How does a binder grip a surface where exposed hydrophobic side chains lie among positive charges? It has to cover the greasy parts closely while leaving the charged groups either water or a suitable partner. That is the problem posed by the chloroplast translation initiation factor IF-1, and our binder is a nanobody.

Target sequence: MTRKNIDLIEMEGVVTQCLSNGMFRVKLENGFLVLAHVSGKIRRNSIRILLGDRVAVELSPYDLHRGRITFRLRPGSKT

Starting nanobody: QVQLQESGGGLVQAGGSLRLSCAAAGRISSNYSIGWFRQAPGKEREFVGTMRLSTGYTYYADSVKGRFIISRDNAKNTVYLQMNSLKPEDTAVYYCAASVYDDDTGETLFYWGQGTQVTVSS

This is the structural model for those sequences.
């Protein structure tokens, strides 16, 4: 844990629904569902986010039901 | 556009097996995932599992892991959900869904099937 991430909580999750305009529903490792948009980094690098992909999500400190997808994790990663 | 049609639902006794089918029609690409979802009465729709068609990689919800198997028939553009060791808790409407990445727009498109009922009696 680092104190430098007080404003941004980052969690892993699985994409459980794909919505329009780069929006996704993600089930986090703690069981919560969040509505997340893709980061500019994801869009600039044309990283494909599909149903069932594992992703890293930065949660909004102002609304923990919303977040931003920052990474697509490797297919086949164990949990 | 992709159109999805589920089939294979029905009534089955606990401990039994059932195989669902999801036939996809329309624009097909290698940037494709097919997923299965279910919704029991009074509950929210729940992710069950998915297959990334370009690689064959599968991922399952913990509640079904080891009992449900997703497979495909490339000749028929069909994905299956083999459900084994069924429990009354598996009773739900099962939906297939398709996730398609559009390389031209950079958007992920998502399509739902109509659903098929699975009822597991004890």
């Amino acid at each position: 844990m680092t104190r430098k991430n007080i404003d941004l909580i980052e969690m892993e999750g699985v994409v459980t629904q794909c919505l329009s305009n780069g929006m996704f529903r993600v089930k986090l490792e703690n069981g919560f569902l969040v509505l997340a948009h893709v980061s500019g980094k994801i869009r600039r690098n044309s990283i494909r986010i599909l149903l069932g992909d594992r992703v890293a999500v930065e949660l909004s400190p102002y609304d923990l039901h919303r977040g931003r997808i920052t990474f697509r994790l490797r297919p086949g990663s164990k949990t | 556009q992709v159109q999805l049609q589920e089939s294979g639902g029905g009534l089955v006794q606990a401990g039994g097996s059932l195989r669902l089918s999801c036939a996809a029609a329309g624009r097909i690409s290698s940037n494709y995932s097919i997923g299965w979802f279910r919704q029991a009465p009074g509950k929210e729709r729940e992710f069950v599992g998915t297959m990334r068609l370009s690689t064959g990689y599968t991922y399952y919800a913990d509640s079904v892991k080891g009992r449900f198997i997703i497979s495909r028939d490339n000749a028929k553009n069909t994905v299956y959900l083999q459900m084994n060791s069924l429990k009354p808790e598996d009773t739900a409407v099962y939906y297939c869904a398709a996730s398609v990445y559009d390389d031209d727009t950079g958007e992920t498109l998502f399509y739902w099937g109509q659903g098929t009922q699975v009822t597991v009696s004890s």

Residues are numbered sequentially along each chain, with no antibody numbering scheme, and every edit is in the nanobody. All structures and outcomes here are computed from models of the interface rather than measured.

## Methionine at 110

What does F110M do in CDR3? The variant is predicted to bind better. F110 lies against the target's Q17, C18 and L51, whereas M110 keeps only C18. Lost contacts hardly explain a gain, though a flexible chain may fit more comfortably than a rigid ring. F110M is carried forward as the running best.

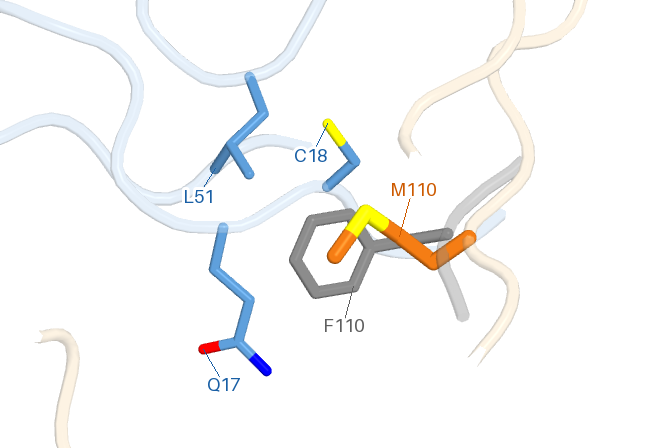
F110M beside target Q17, C18 and L51, with the old side chain gray, the new one orange and target residues blue. Each close-up shows one of several predicted models, with close polar atoms joined by dashes; the text follows the consensus of the predictions, so the two can differ.

## Valine at 35

What follows from G35V in CDR1? It is expected to reduce affinity sharply. G35 only grazes the target's L51, and with valine the model cannot place the nanobody reliably. Glycine has no side chain, so it may leave room that L51 needs.

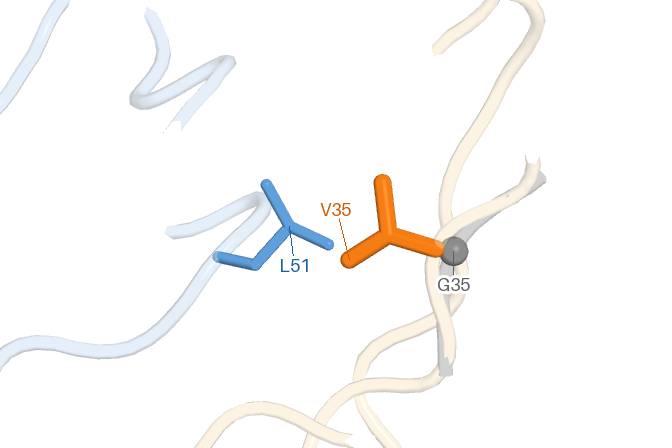
G35V near target L51.

## Positions 33 and 35

How does S33A/G35D fare in CDR1? The predicted effect is strongly negative, and no dependable pose emerges. S33 touches the target's L51 and hydrogen-bonds to its backbone. Alanine lacks the hydroxyl, while aspartate brings a charge near that leucine. Either could be responsible.

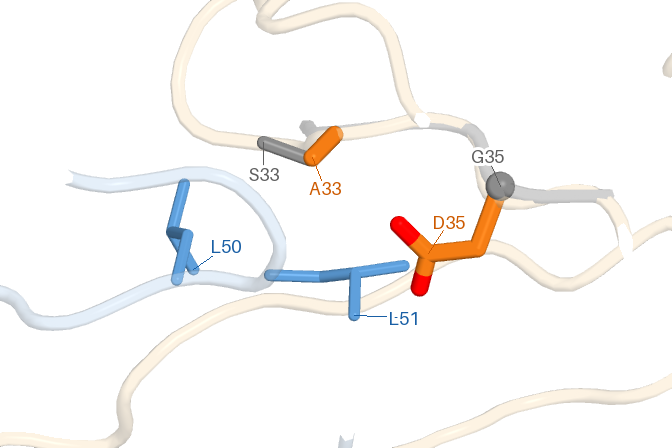
S33A/G35D with target L50 and L51.

## Positions 99 and 101

What about S99A/Y101K in CDR3? This variant is predicted to bind far worse, with its placement uncertain. In the running best, S99 meets the target's L50 and L51 and hydrogen-bonds to the L51 backbone, while Y101 rests against target R48. Losing the hydroxyl, setting lysine beside arginine, or both could explain it.

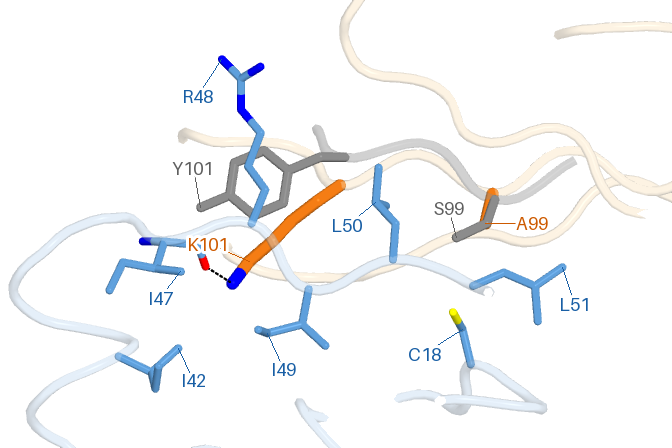
S99A/Y101K with target residues including R48, L50 and L51.

## Positions 55 and 100

Where does T55H/V100L, spanning CDR2 and CDR3, leave us? Predicted binding is about the same. Histidine touches the target's P75 as threonine does, and position 100 still only brushes target L50, though S99 loses that leucine. Both edited positions seem peripheral enough to accept larger side chains. The running best stands.

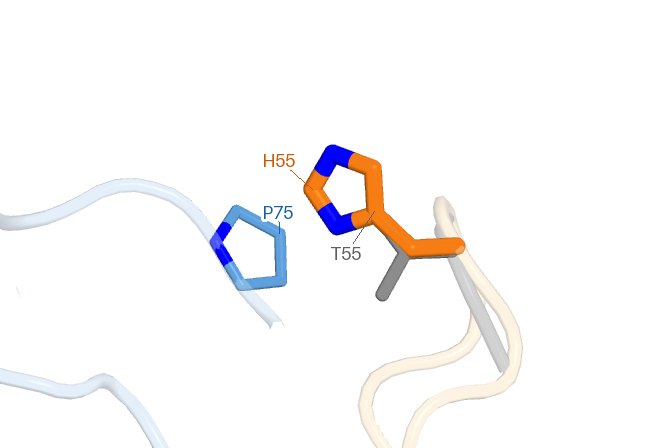
T55H beside target P75.

## Positions 59 and 103

What comes of Y59R/D103E, in CDR2 and CDR3? The pair is predicted to diminish binding. R59 retains tyrosine's contact with target V14 and hydrogen-bonds to the G52 backbone, but sits close to the positive R54. E103 preserves the salt bridge to target R48, while the nanobody's E107 loses its bridge to R43. Repulsion at 59 is plausible, but neither edit is isolated.

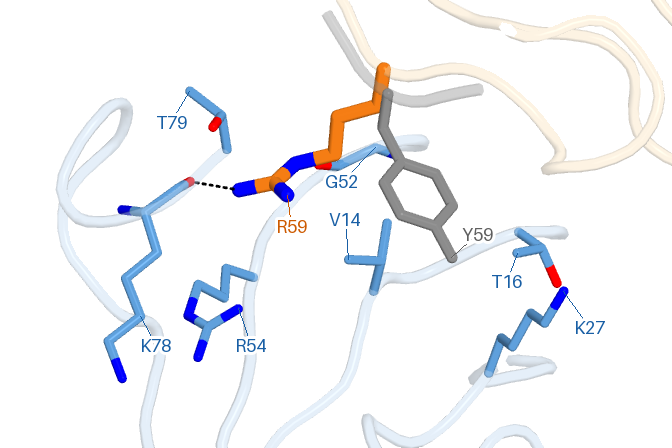
Y59R with target residues including V14, G52 and R54.

## Serine at 55

What happens with T55S in CDR2? The predicted effect is neutral. Serine, a methyl group smaller, gives up threonine's contact with the target's P75, which suggests that this contact contributes little. We keep threonine.

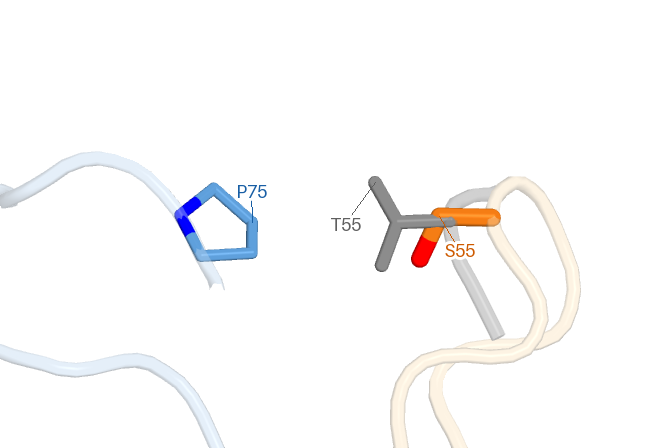
T55S near target P75.

## Tryptophan at 52

How does R52W play out in CDR2? It is predicted to bind worse. R52 lies along the target's L50 and forms a salt bridge with D53, despite the nearby positive R72. Tryptophan hydrogen-bonds to D53 and reaches P75 but leaves L50, and the nanobody's S33 stops nestling against L51. Arginine probably suits this spot by offering both a hydrocarbon stem and a charged tip.

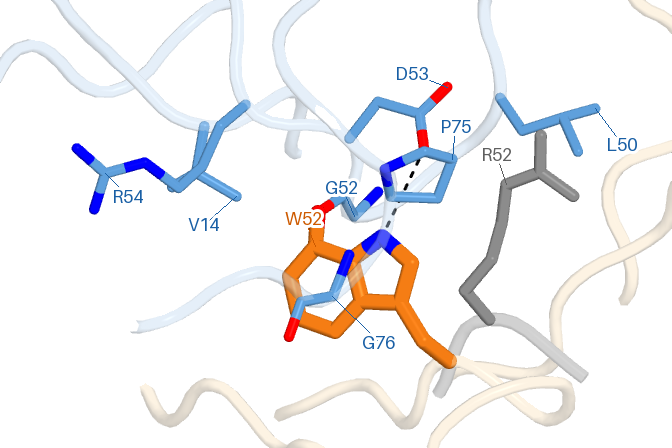
R52W with target residues including L50, D53 and P75.

## Leucine at 99

What would you expect of S99L in CDR3? It is predicted to diminish binding severely, leaving no trustworthy pose. Leucine might seem a natural partner for the target's L50 and L51, but it adds bulk and cannot make serine's side-chain hydrogen bond. This single edit suggests that a small, polar residue belongs here.

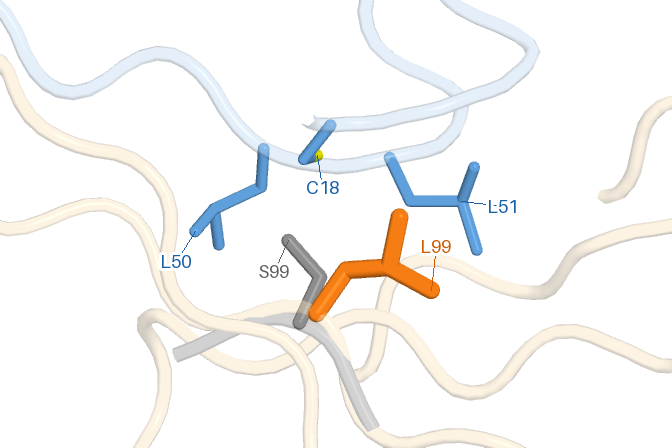
S99L with target C18, L50 and L51.

## Isoleucine at 110

What does M110I bring to CDR3? The predicted effect is negative. Isoleucine still touches the target's C18, but neighbouring contacts shift: S33 trades packing against target L51 for L50, T50 loses L51, and Y57 loses G76. New contacts with target G52 and S20 apparently do not compensate, so the cost may lie in how the whole nanobody sits.

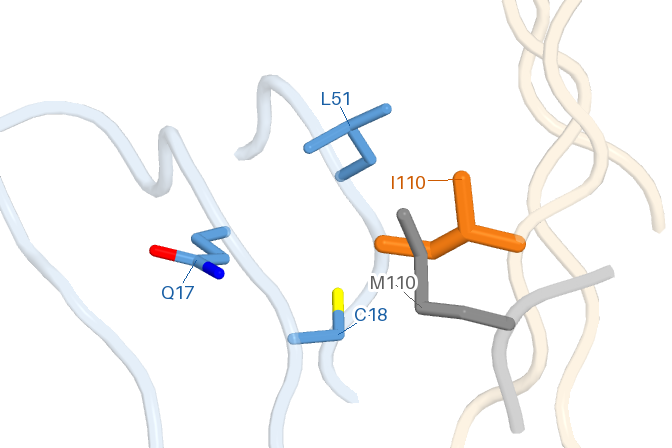
M110I with target Q17, C18 and L51.

## Positions 33 and 52

What is the result of S33N/R52L, in CDR1 and CDR2? Affinity is expected to fall steeply, and the model finds no convincing arrangement. Asparagine enlarges the residue that hydrogen-bonds to the target's L51 backbone, and leucine cannot form the salt bridge with D53. We cannot divide the loss between them.

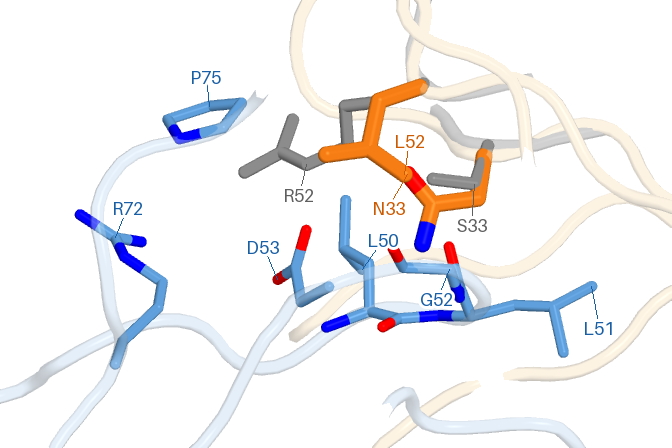
S33N/R52L with target residues including L50, L51 and D53.

## Glutamate at 59

How does Y59E compare in CDR2? It is expected to leave affinity roughly unchanged. Glutamate keeps the contact with target V14 and adds a salt bridge to R54, while E107 loses its bridge to R43. The changes may cancel, and exposed ion pairs often gain little over contact with water. Tyrosine stays.

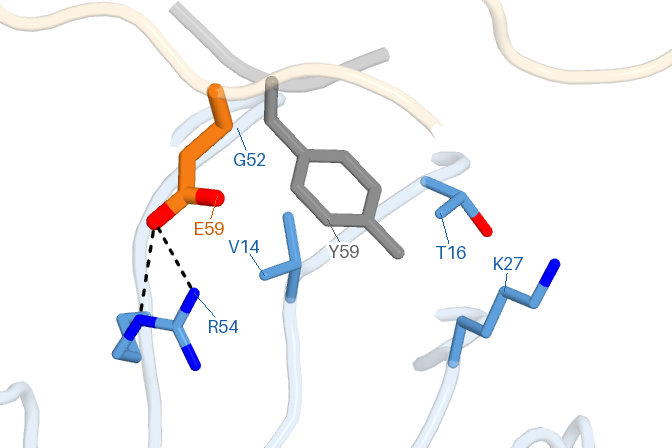
Y59E with target residues including V14 and R54.

## Lysine at 103

What does the charge reversal D103K do in CDR3? The variant is predicted to bind about as well as the running best. Aspartate's salt bridge to the target's R48 disappears, and lysine finds no lasting partner. That bridge seems dispensable, perhaps because lysine can turn toward water. The edit is not kept.

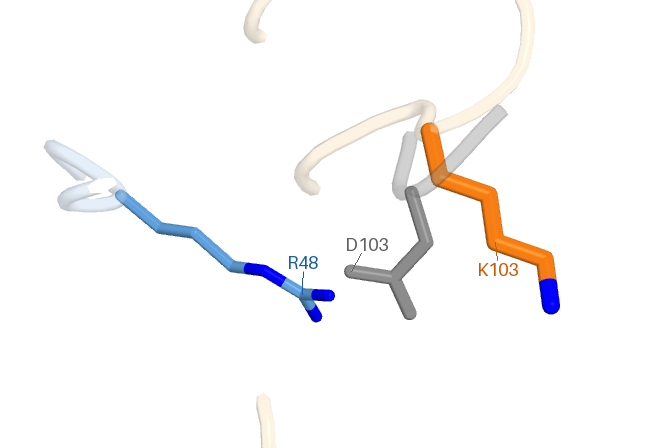
D103K near target R48.

## Aspartate at 110

And M110D in CDR3? This edit is expected to reduce affinity. Aspartate stays against the target's C18 and hydrogen-bonds to its backbone, but amid other shifts the nanobody's S33 and T50 lose their packing against L51. The new bond may not repay the cost of pulling a carboxylate out of water.

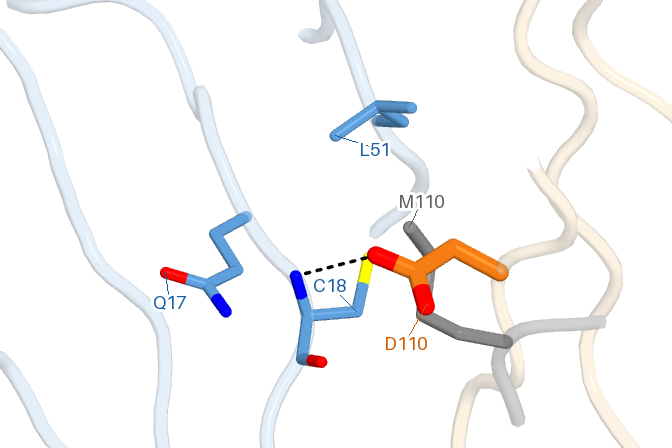
M110D with target Q17, C18 and L51.

## Positions 34 and 50

Where does I34D/T50I, in CDR1 and CDR2, take us? It is predicted to bind much worse. Position 34 still skims the target's L51, I50 meets L51 and G52 as threonine does, and contacts even appear elsewhere. The contacts do not explain the loss. Position 34 usually faces an antibody domain's core, where a charge could be disruptive, but it is not tested alone.

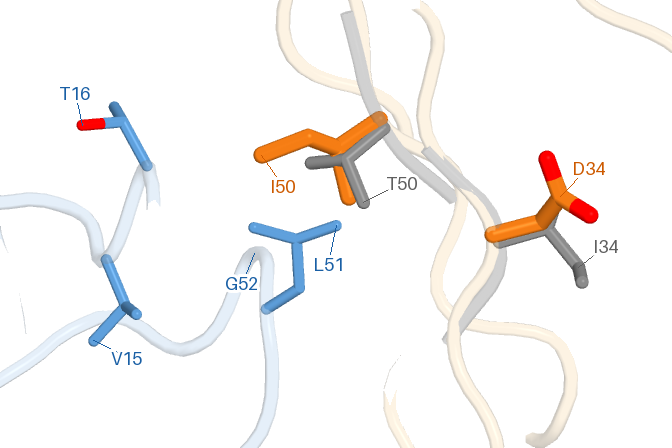
I34D/T50I with target V15, T16, L51 and G52.

## Valine at 110

What about M110V in CDR3? Predicted affinity hardly moves. Valine touches the target's L51 as well as C18, while S33 shifts to L50 and loses its hydrogen bond to L51. Gains and losses may balance, although the contacts do not clearly show why valine is tolerated and isoleucine is not. Methionine remains.

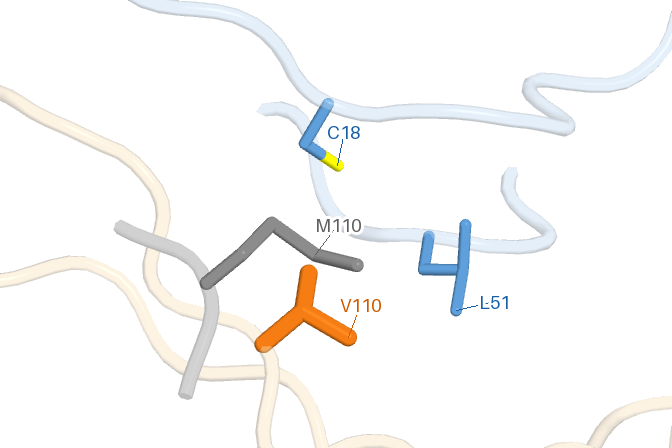
M110V with target C18 and L51.

## Positions 28 and 107

What follows from I28L/E107I, in CDR1 and CDR3? The pair is predicted to boost binding. Position 28 has no persistent target contact either way. E107 touches the target's N21, hydrogen-bonds to the G22 backbone and pairs with R43, whereas I107 simply rests against G22. Meanwhile F47 and M110 gain target L51, and S33 gains L50 as S99 loses it. Closer coverage of L51 may help, though neither edit can take the credit alone. Both join the running best.

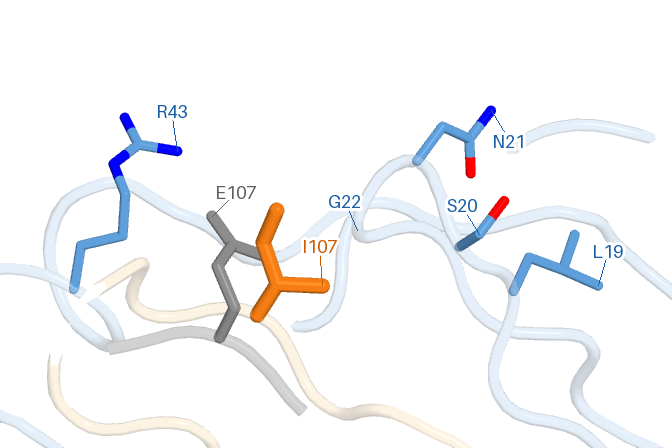
E107I with target residues including N21, G22 and R43.

## Leucine at 110

How does M110L fare in this CDR3? No appreciable change in binding is predicted. Leucine keeps the target's C18 but loses L51, and S33 lets go of L50. Leucine seems an adequate substitute, but the running best keeps methionine.

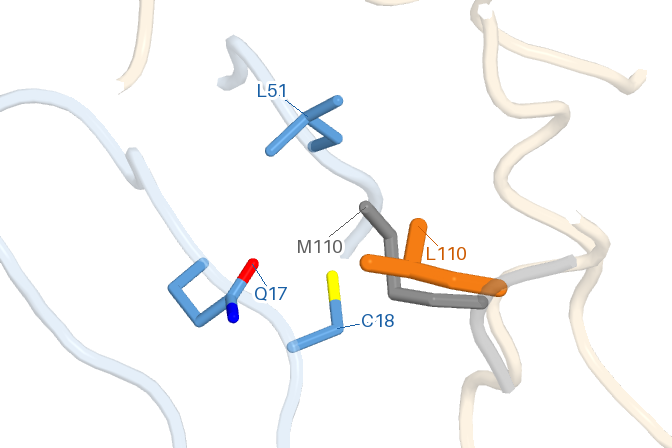
M110L with target Q17, C18 and L51.

## Leucine at 35

What does G35L do in CDR1? The predicted effect is heavily negative, and the nanobody has no well-defined pose. As with valine, a side chain replaces the glycine that just reaches the target's L51. Every variant that changes this glycine fares badly, which points to a lack of space.

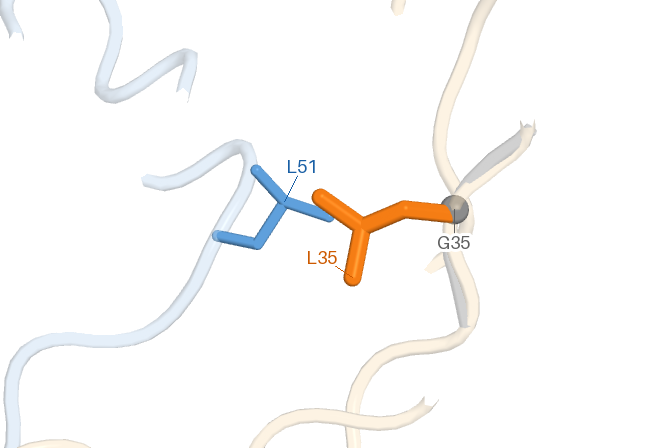
G35L near target L51.

## What the target wants

The best design overall carries I28L/E107I/F110M. It is predicted to bind far better than the start, and its modelled interface is moderately confident.

Final nanobody: QVQLQESGGGLVQAGGSLRLSCAAAGRLSSNYSIGWFRQAPGKEREFVGTMRLSTGYTYYADSVKGRFIISRDNAKNTVYLQMNSLKPEDTAVYYCAASVYDDDTGITLMYWGQGTQVTVSS

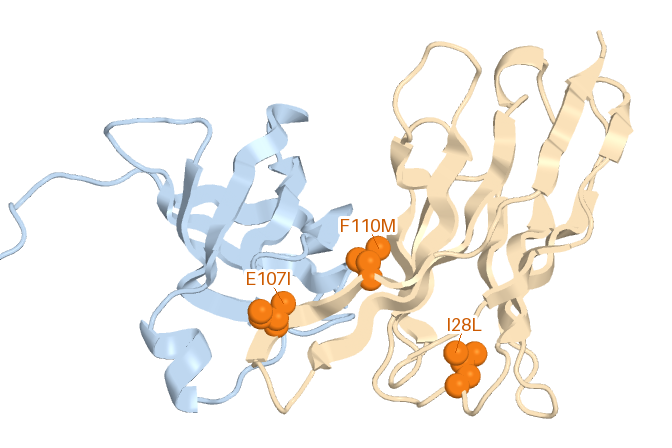
The final complex, with the target pale blue, the nanobody pale orange and side chains that differ from the start as orange spheres.

The predictions favor a close fit around the target's L50 and L51. The nanobody's S33 and S99 hydrogen-bond to the L51 backbone, G35 appears to leave room, and F37, F47 and T50 surround that leucine. Small hydroxyl-bearing residues are favored at 33 and 99, although the evidence at 33 comes only from paired edits. T108, never varied, contacts target C18, F24 and L50.

Around this centre, the predictions favor arginine at 52 facing target D53, and methionine at 110 against C18, with valine or leucine comparable. Isoleucine at 107 is favored in company with L28. Positions 55 and 103 are tolerant, and a salt bridge at 59 or 103 offers no clear predicted advantage.

They argue against any side chain at 35, bulk at 99, tryptophan at 52, and phenylalanine, isoleucine or aspartate at 110. Paired edits also suggest caution with a charge at 34, or with positive residues at 59 and 101, next to the target's arginines.